The target is a DUF59 domain-containing protein from Archaea.

Target sequence: MPASGMADRRLDKIRRRVATALSSWNDPHGHGPVTKTGALKGVDVDSNGEVKIAFTPSRPHCPCCLLDLAKMRKTLLQQKRVESVHIEVIGVLESSRWTKVINQ

Starting antibody Fv, numbered sequentially along each chain: VH: EVQLVESGGGLVKPGGSLKLSCTASGFTFSSYHMSWVRQTPEKRLEWVAFISRSGSSAYYPDTVKGRFTISRDNAENTLYLQMSSLKSEDTAIYYCARLRKDILDYWGLGTTLTVSS VL: DIQMTQSPSSLSASLGGRVTITCKASQDTLDWVAWYQHKPGKGPRLLIHYANKLQPGIPSRFSGSGSGRDYSFSISNLEPEDVATYYCLQNIMMYSFGAGTKLELK

A model of the two together, with the target as the first chain:
């Protein structure tokens, strides 16, 4: 399966870029990297560079958390071979509204 | 080569309606989010609408929300802007623009809307 | 909303010269700033994205720099075809344009 082997290596590179960017992204309220706060609920990356993230903000009523997520999405989108980024906000009262605003 | 061609502009009285069209060629239209951006007589550029590549999501600034509707027909490679309850402040050149990774990378030539009594 | 304060509003320069235009954002844009050239009768043309990345096909005499809230755009070795209005744009959160800079040749 030579074509699948090439796809796996490309996917691994994209995954590493995404993981590095996320591990460097600190919670805006001083709780450390989002990879260690429990806010990051899931990450899915495909070989086409489409990234999907499930995320629970630390302070669901704070406008600064909304802005921070929008900035995080843009930072991931800037990574090489990342073609789209969607952050699904889950586990908070206004999850649907947050998801719509952040992914503009 | 990427081409975006707007049409449907004209002179409309306040309170009137008009539908703009934008025909795309030279790229896979259904793979790209699209926007409308306008240039006012004062030469300011203002974003007025966004639509996702599938057409499932649309967003607007407060200045046009409820009055403007962006839509697309991916089978016909065409983007639309339905405008209603038009005000003199809506007078502008309207551009359709392509988005890639959230960058407005290609724009059309524009079509002019004048809202005047 | 993130405001982009662009200056100057107009400038005049000689052929072969160099000009610099600035935009100050009301908030950190994480380098999500683009620069556009706009000529009457045409659509705006993307020159620079992500603060300093030259769009393919754009001459290297166009350049961008800056970070945080403060961004600059320069044209070196000015040519007659550079007569245009130039706009900055932030796109970290929606889209906001600077007011534009009209460039004329002396």
């Amino acid at each position: 399966m030579p074509a699948s082997g090439m796809a796996d290596r490309r996917l691994d590179k994209i995954r590493r870029r995404v993981a590095t960017a996320l591990s460097s992204w600190n919670d805006p309220h001083g709780h450390g990297p989002v990879t260690k706060t429990g806010a990051l609920k899931g990450v899915d990356v495909d070989s086409n560079g489409e990234v999907k993230i499930a995320f629970t903000p630390s302070r669901p009523h704070c406008p600064c958390c909304l802005l921070d997520l929008a900035k995080m999405r843009k930072t991931l989108l800037q990574q090489k071979r990342v073609e789209s980024v969607h952050i699904e906000v889950i586990g908070v009262l206004e999850s649907s509204r947050w998801t719509k605003v952040i992914n503009q | 080569e990427v081409q975006l061609v707007e049409s449907g502009g004209g002179l409309v009285k306040p309170g009137g309606s008009l539908k703009l069209s934008c025909t795309a060629s030279g790229f896979t239209f259904s793979s790209y989010h699209m926007s409308w951006v306008r240039q006012t007589p004062e030469k300011r550029l203002e974003w007025v609408a966004f639509i996702s590549r599938s057409g499932s999501s649309a967003y607007y600034p407060d200045t046009v929300k409820g009055r403007f509707t962006i839509s697309r027909d991916n089978a016909e490679n065409t983007l639309y802007l339905q405008m209603s309850s038009l005000k003199s402040e809506d007078t502008a050149i309207y551009y359709c623009a392509r988005l890639r990774k959230d960058i407005l990378d290609y724009w059309g030539l524009g079509t002019t809307l004048t809202v005047s009594s | 909303d993130i405001q982009m304060t662009q200056s100057p509003s107009s400038l005049s320069a000689s052929l072969g010269g160099r000009v610099t235009i600035t935009c100050k954002a009301s908030q950190d844009t994480l380098d999500w700033v683009a620069w556009y050239q706009h000529k009457p009768g045409k659509g705006p043309r993307l020159l620079i994205h992500y603060a300093n990345k030259l769009q393919p096909g754009i001459p290297s005499r166009f350049s961008g720099s800056g970070s945080g809230r403060d961004y600059s755009f320069s044209i070196s070795n000015l040519e007659p075809e550079d007569v245009a209005t130039y706009y900055c744009l932030q796109n970290i959160m929606m889209y906001s344009f600077g007011a534009g800079t009209k460039l004329e040749l002396k």

All structures and binding changes described here are computational predictions, not experimental observations.

Heavy-chain Ser57 has no steady contact with the target. What would you expect arginine in its place to do to binding, if anything? It is predicted to strengthen it, and this variant becomes the working design. Arg57 hydrogen-bonds to and rests against target His86, while heavy-chain Tyr60 and Asp62 gain a backbone hydrogen bond and a salt bridge, respectively, with target Lys100. These gains probably outweigh the like charge of nearby target Lys52.

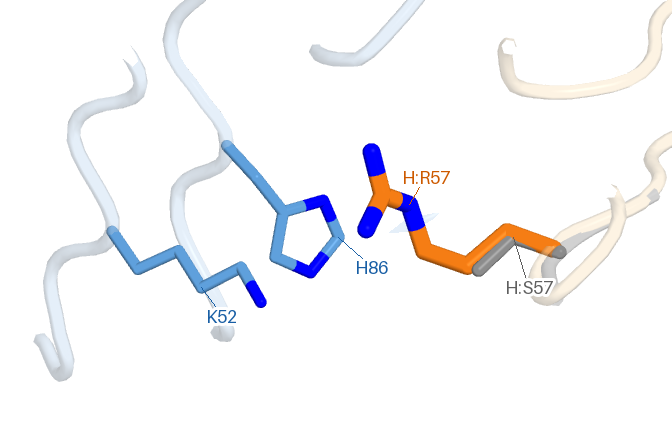
Heavy-chain arginine (orange) in place of Ser57 (gray, overlaid on the new pose), with target Lys52 and His86 (blue). Dashes in these pictures mark polar contacts in a single prediction; the text follows the consensus of the predictions, so the two can differ.

Heavy-chain Leu99 makes no lasting target contact, and light-chain Tyr95 lies against target Gln104. Are alanine in place of Leu99 and histidine in place of Tyr95 predicted to strengthen or weaken binding? They are predicted to strengthen it, and both are kept. Ala99 makes no steady contact either, and His95 only grazes Gln104. However, heavy-chain Arg100, Lys101 and Asp102 all gain contacts, so the smaller side chains may let that loop settle.

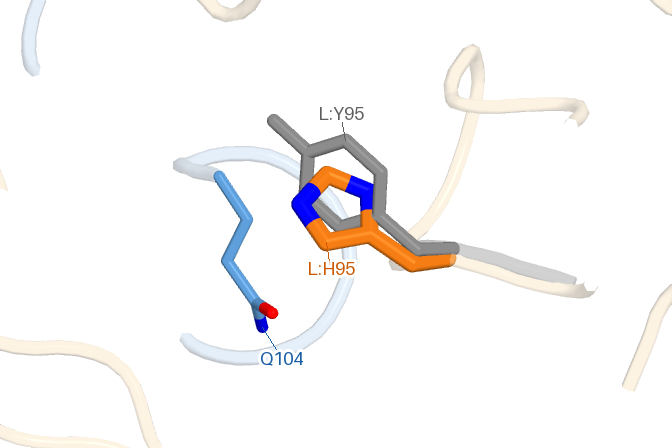
Histidine in place of light-chain Tyr95, with target Gln104.

Heavy-chain Asp102 forms salt bridges with target Arg73 and Lys74, and light-chain Asn91 hydrogen-bonds to Lys74 through its backbone. Do alanine in place of Asp102 and serine in place of Asn91 strengthen or weaken the complex? They greatly weaken the modelled complex and are dropped. Ser91 keeps the backbone bond, but Ala102 merely rests against Lys74, suggesting that the lost charge pairing matters.

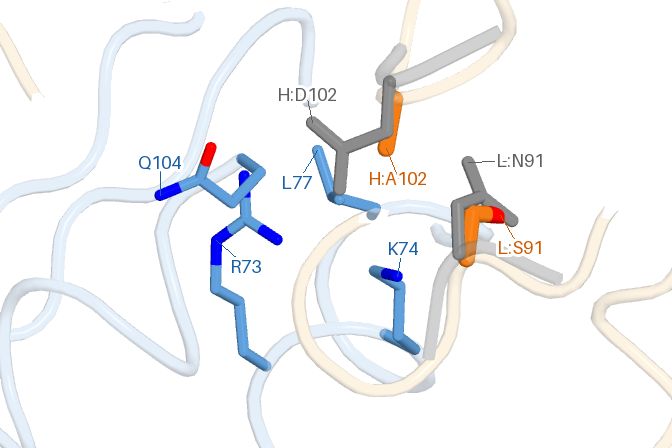
Alanine in place of heavy-chain Asp102 and serine in place of light-chain Asn91, with target Arg73 and Lys74.

Heavy-chain Arg57 engages target His86, while light-chain Ile92 sits against target Ala70 and Lys74. What might lysine in place of Arg57 and glycine in place of Ile92 do? Predicted binding falls sharply, and the working design stands. No reliable pose emerges, so contacts cannot explain the loss.

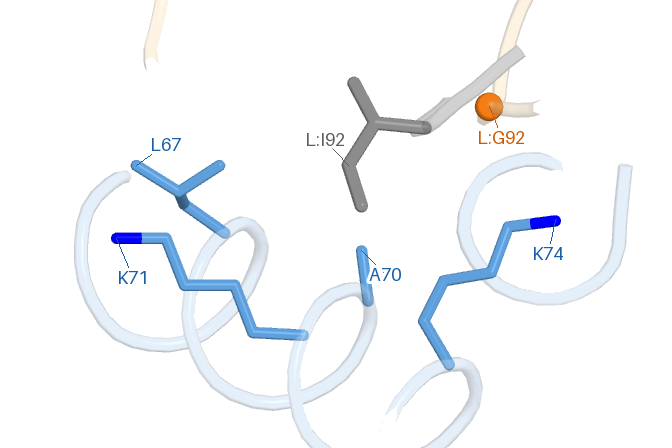
Glycine in place of light-chain Ile92, with target Ala70 and Lys74.

Is asparagine in place of heavy-chain Asp102, the partner of target Arg73 and Lys74, predicted to strengthen or weaken binding? It is predicted to weaken it greatly and is not kept. Asn102 touches target Lys74 and Leu77 and hydrogen-bonds to the backbone of target Gln104, but the salt bridges disappear. Because asparagine is nearly the same size as aspartate, this single mutation points to negative charge as what this stretch of target helix needs.

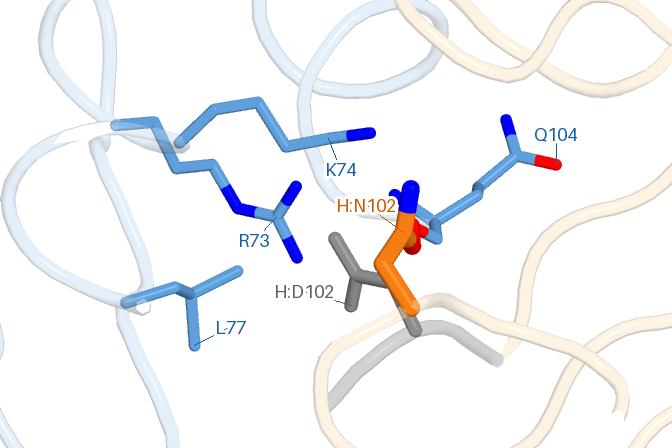
Asparagine in place of heavy-chain Asp102, with target Arg73, Lys74 and Gln104.

Heavy-chain Tyr59 lies against target Lys100 and Gln104, and heavy-chain Asp102 pairs with target Arg73 and Lys74. Do glycine in place of Tyr59 and serine in place of Asp102 strengthen or weaken the complex? The computed complex is far weaker, so neither stays. Gly59 hardly reaches Lys100, and Ser102 touches Lys74 without a salt bridge. Removing both ring and charge probably loosens two parts of the interface.

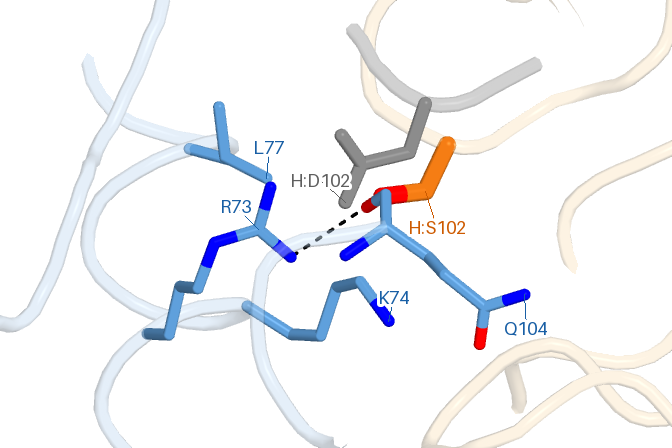
Serine in place of heavy-chain Asp102, with target Arg73, Lys74 and Gln104.

Heavy-chain Lys101 hydrogen-bonds to the target backbone at Leu77, Gln79 and Val82, while light-chain Ile92 contacts target Ala70 and Lys74. What would you expect from isoleucine in place of Lys101 and glutamine in place of Ile92? The prediction is much weaker binding, and both are discarded. Isoleucine's side chain cannot donate hydrogen bonds, but without a dependable pose the cause remains uncertain.

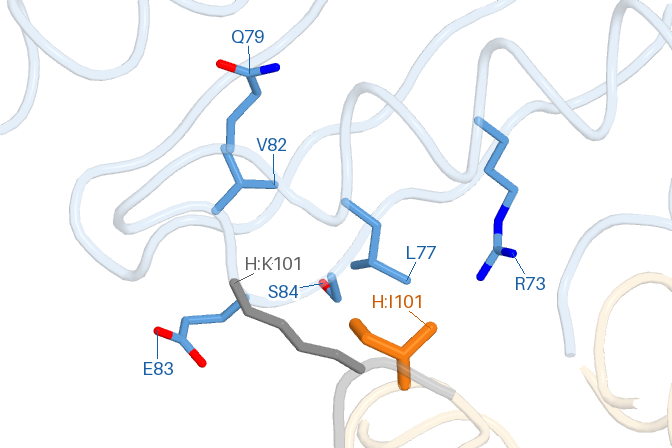
Isoleucine in place of heavy-chain Lys101, overlaid on the earlier pose, with target Leu77, Gln79 and Val82.

Is valine in place of light-chain Ile92, which meets target Ala70 and Lys74, predicted to strengthen or weaken binding? Neither; predicted binding stays about the same, and isoleucine remains. The shorter Val92 only brushes those residues, so close packing here appears to contribute little.

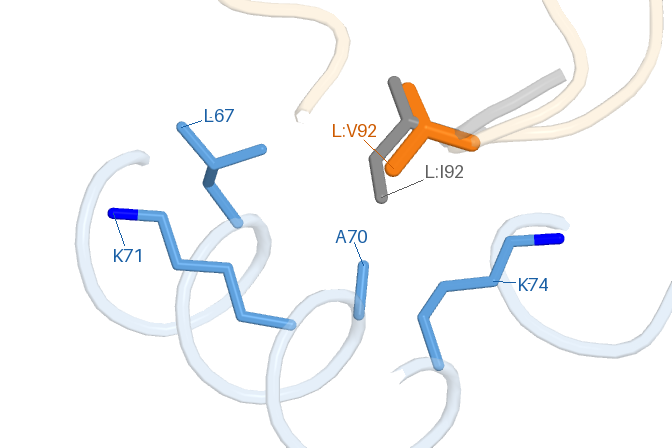
Valine in place of light-chain Ile92, with target Ala70 and Lys74.

Heavy-chain Arg53 forms a salt bridge with target Glu50, and heavy-chain Lys101 bonds to the target backbone at Leu77, Gln79 and Val82. Do valine in place of Arg53 and histidine in place of Lys101 strengthen or weaken the complex? They severely weaken the modelled complex and are set aside. Val53 loses the salt bridge, and His101 still touches Leu77 but hydrogen-bonds only to Val82. Either loss could be responsible.

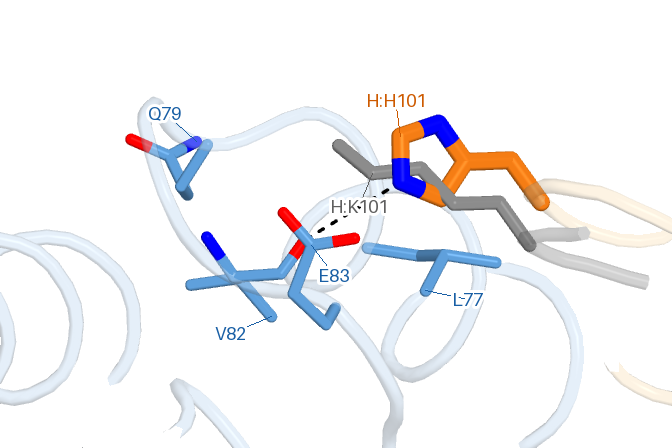
Histidine in place of heavy-chain Lys101, with target Leu77, Gln79 and Val82.

Heavy-chain Tyr59 rests on target Lys100 and Gln104, and the backbone of light-chain Asn91 bonds to target Lys74. What might arginine in place of Tyr59 and glycine in place of Asn91 do? Binding is expected to be far weaker, so the working design is unchanged. Gly91 preserves the backbone bond, while Arg59 only skims the target around Lys100. Lost ring packing, charge repulsion or a more flexible light-chain loop could each contribute.

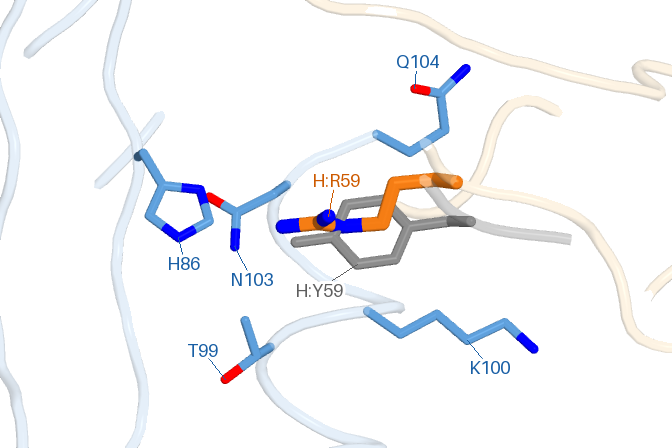
Arginine in place of heavy-chain Tyr59, with target His86, Lys100 and Gln104.

Heavy-chain Arg57 bonds to target His86, and light-chain Trp32 lies against target Lys74 and Gln78. Are threonine in place of Arg57 and glutamate in place of Trp32 predicted to strengthen or weaken binding? They are predicted to weaken it, and neither is kept. Glu32 gains a salt bridge with Lys74 but loses Gln78, and Thr57 scarcely reaches His86. The new charge pair apparently cannot replace what the larger side chains supply.

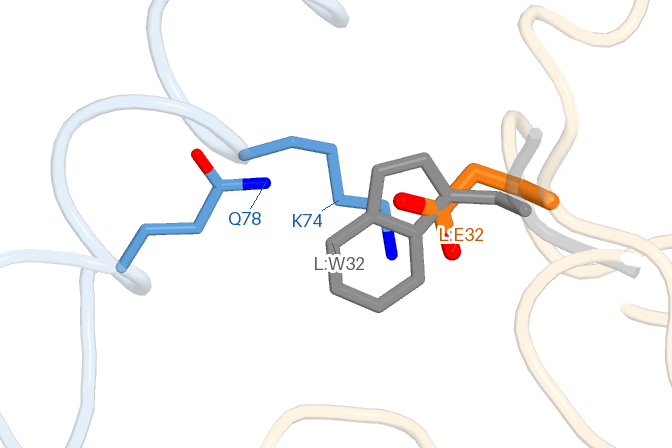
Glutamate in place of light-chain Trp32, with target Lys74 and Gln78.

Heavy-chain Arg57 contacts target His86, and light-chain Met93 touches target Leu66. Do glycine in place of Arg57 and leucine in place of Met93 strengthen or weaken the complex? The predicted complex is much weaker, and both are dropped. Leu93 keeps Leu66 and adds target Val101, whereas Gly57 has no steady contact. Losing His86 is a plausible cause, though this trial does not separate the mutations.

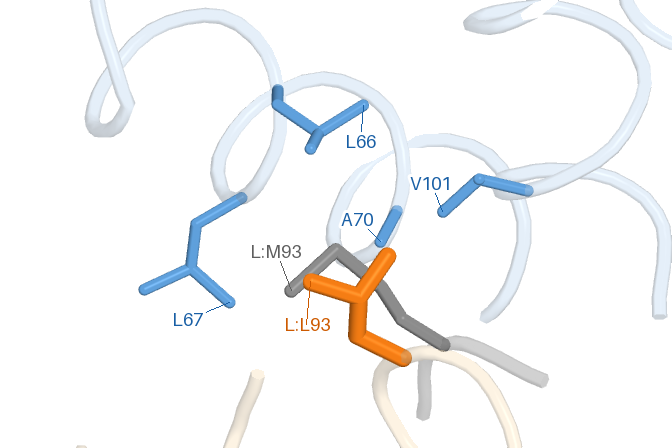
Leucine in place of light-chain Met93, with target Leu66 and Val101.

Heavy-chain Tyr59 meets target Lys100 and Gln104, while light-chain Leu30 meets target Leu67 and Lys71. What would you expect from phenylalanine in place of Tyr59 and asparagine in place of Leu30? Predicted binding strengthens, and both join the working design. Phe59 extends its contacts to target Thr99 and Asn103. Asn30 retains only Lys71, which gains a salt bridge with light-chain Asp28. Broader ring packing, the new charge pair or both may explain the gain.

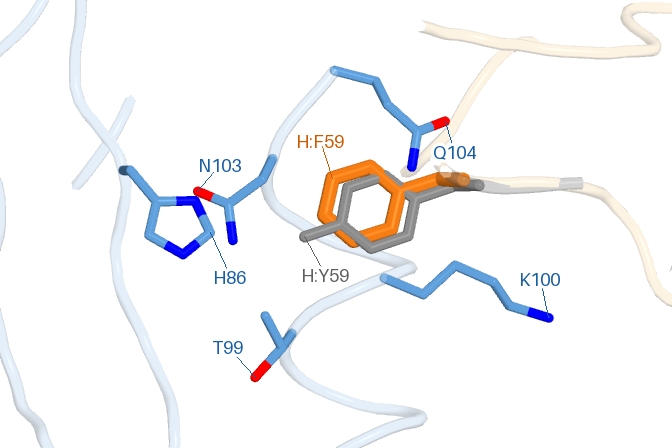
Phenylalanine in place of heavy-chain Tyr59, with target Thr99, Lys100, Asn103 and Gln104.

Heavy-chain Phe59 now covers that patch around target Lys100, and heavy-chain Asp102 still pairs with target Arg73 and Lys74. Are arginine in place of Phe59 and phenylalanine in place of Asp102 predicted to strengthen or weaken binding? They are predicted to weaken it greatly and are discarded. The variant cannot be placed reliably on the target, although the result fits earlier losses at both positions.

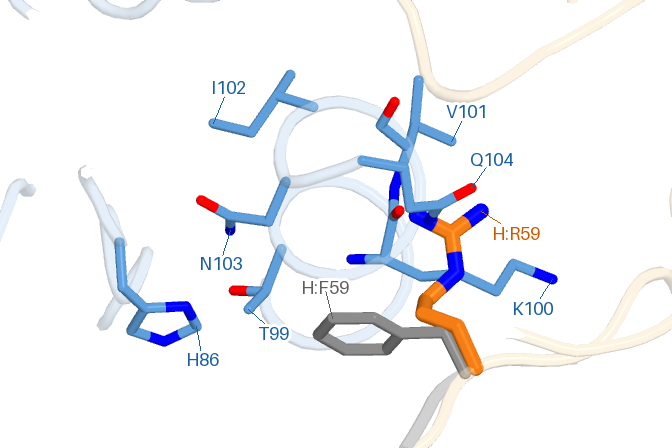
Arginine in place of heavy-chain Phe59, overlaid on the earlier pose, with target Thr99, Lys100, Asn103 and Gln104.

Heavy-chain Arg53 now only grazes target Glu50, Glu83 and Ser84, while heavy-chain Asp102 holds its salt bridges. Do leucine in place of Arg53 and alanine in place of Asp102 strengthen or weaken the complex? They weaken the computed complex and are not adopted. Leu53 rests against Glu50 and Ala102 against target Lys74. The missing salt bridges probably hurt, but the contacts do not clearly explain why this loss is milder than with other Asp102 mutations.

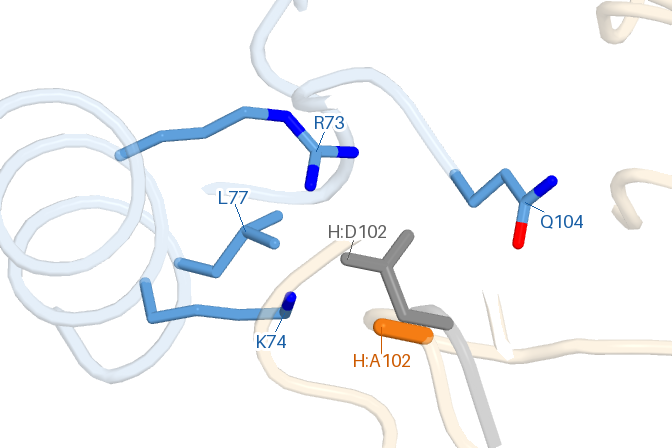
Alanine in place of heavy-chain Asp102, with target Arg73 and Lys74.

Light-chain Tyr50 leans on target Gln78. What, if anything, might valine in its place do? Predicted binding is about the same, and tyrosine stays. Val50 hardly reaches Gln78, which suggests that this contact is dispensable.

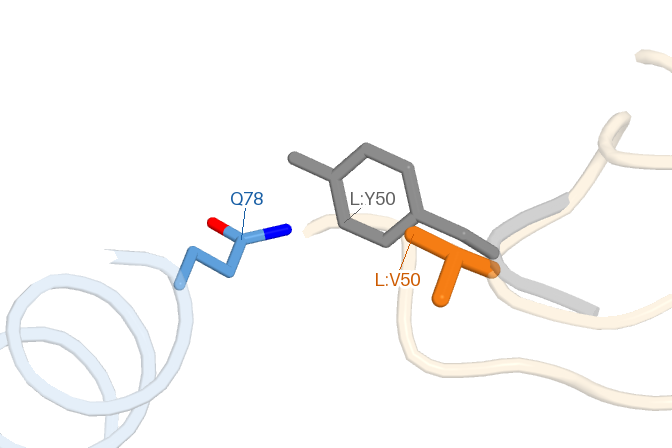
Valine in place of light-chain Tyr50, with target Gln78.

Heavy-chain Phe59 spans target Thr99, Lys100, Asn103 and Gln104, and light-chain Tyr50 touches target Gln78. Are leucine in place of Phe59 and aspartate in place of Tyr50 predicted to strengthen or weaken binding? They are predicted to weaken it, so neither stays. Leu59 keeps only Lys100 and Asn103, and Asp50 has no lasting contact. Since valine is tolerated at light-chain position 50, reduced packing by Leu59 seems likelier to matter, though aspartate's charge may also carry a cost.

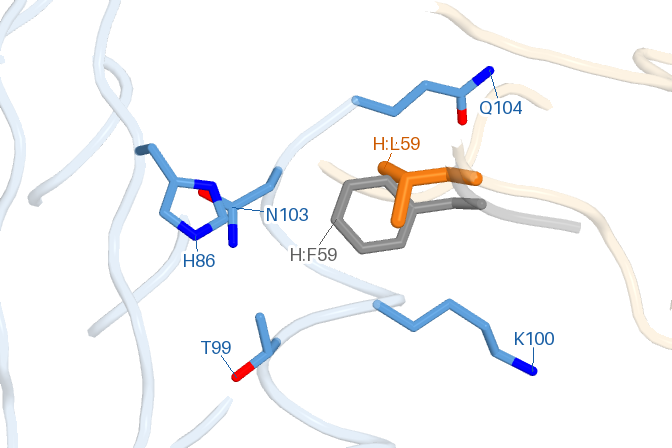
Leucine in place of heavy-chain Phe59, with target Thr99, Lys100, Asn103 and Gln104.

Heavy-chain Arg100 brushes target Glu83, and heavy-chain Asp102 pairs with target Arg73 and Lys74. Do histidine in place of Arg100 and tyrosine in place of Asp102 strengthen or weaken the complex? The modelled complex is far weaker, and the working design stands. His100 also just brushes Glu83. Tyr102 hydrogen-bonds to Arg73 and lies against it and target Leu77, probably a poor substitute for salt bridges.

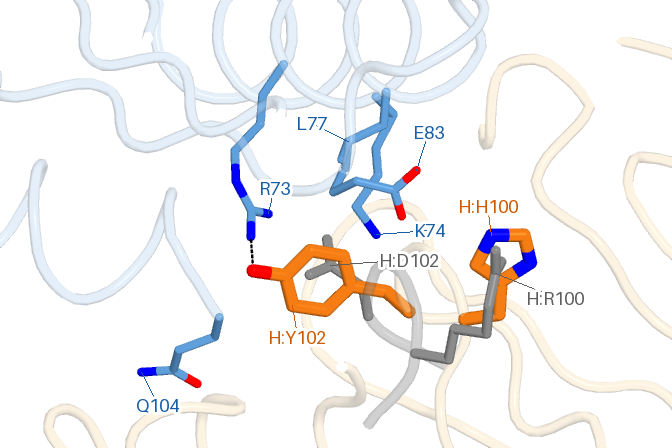
Histidine in place of heavy-chain Arg100 and tyrosine in place of heavy-chain Asp102, with target Arg73, Lys74, Leu77 and Glu83.

The best design overall carries heavy-chain Arg57, Phe59 and Ala99 with light-chain Asn30 and His95. Its interface is confidently modelled, and it is predicted to bind far better than the starting antibody.

Final sequence: VH: EVQLVESGGGLVKPGGSLKLSCTASGFTFSSYHMSWVRQTPEKRLEWVAFISRSGSRAFYPDTVKGRFTISRDNAENTLYLQMSSLKSEDTAIYYCARARKDILDYWGLGTTLTVSS VL: DIQMTQSPSSLSASLGGRVTITCKASQDTNDWVAWYQHKPGKGPRLLIHYANKLQPGIPSRFSGSGSGRDYSFSISNLEPEDVATYYCLQNIMMHSFGAGTKLELK

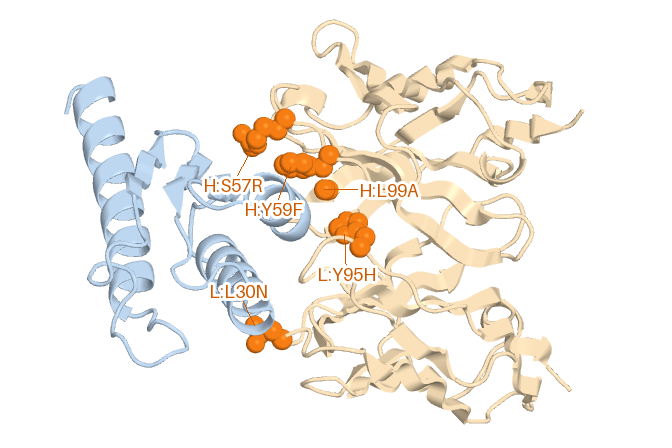
The final complex, with the target pale blue, the binder pale orange and the mutated side chains as orange spheres.

For this target, the predictions favor a negative charge at heavy-chain position 102, facing target Arg73 and Lys74, and arginine at heavy-chain position 57, reaching target His86. Single mutations support both. Paired mutations suggest an aromatic ring at heavy-chain position 59, against the patch around target Lys100, and a long hydrogen-bond donor such as lysine at heavy-chain position 101, for the target backbone at Leu77 and Val82.

Around these, the favored design pairs heavy-chain Asp62 with target Lys100 and light-chain Asp28 with target Lys71, while light-chain Trp32, Ile92 and Met93 cover the target helix from Leu66 to Gln78. Light-chain positions 50 and 92 each tolerate valine. The predictions argue against neutralizing heavy-chain Asp102, shortening heavy-chain Arg57 or Lys101, or giving up the ring at heavy-chain position 59, even when new contacts appear elsewhere.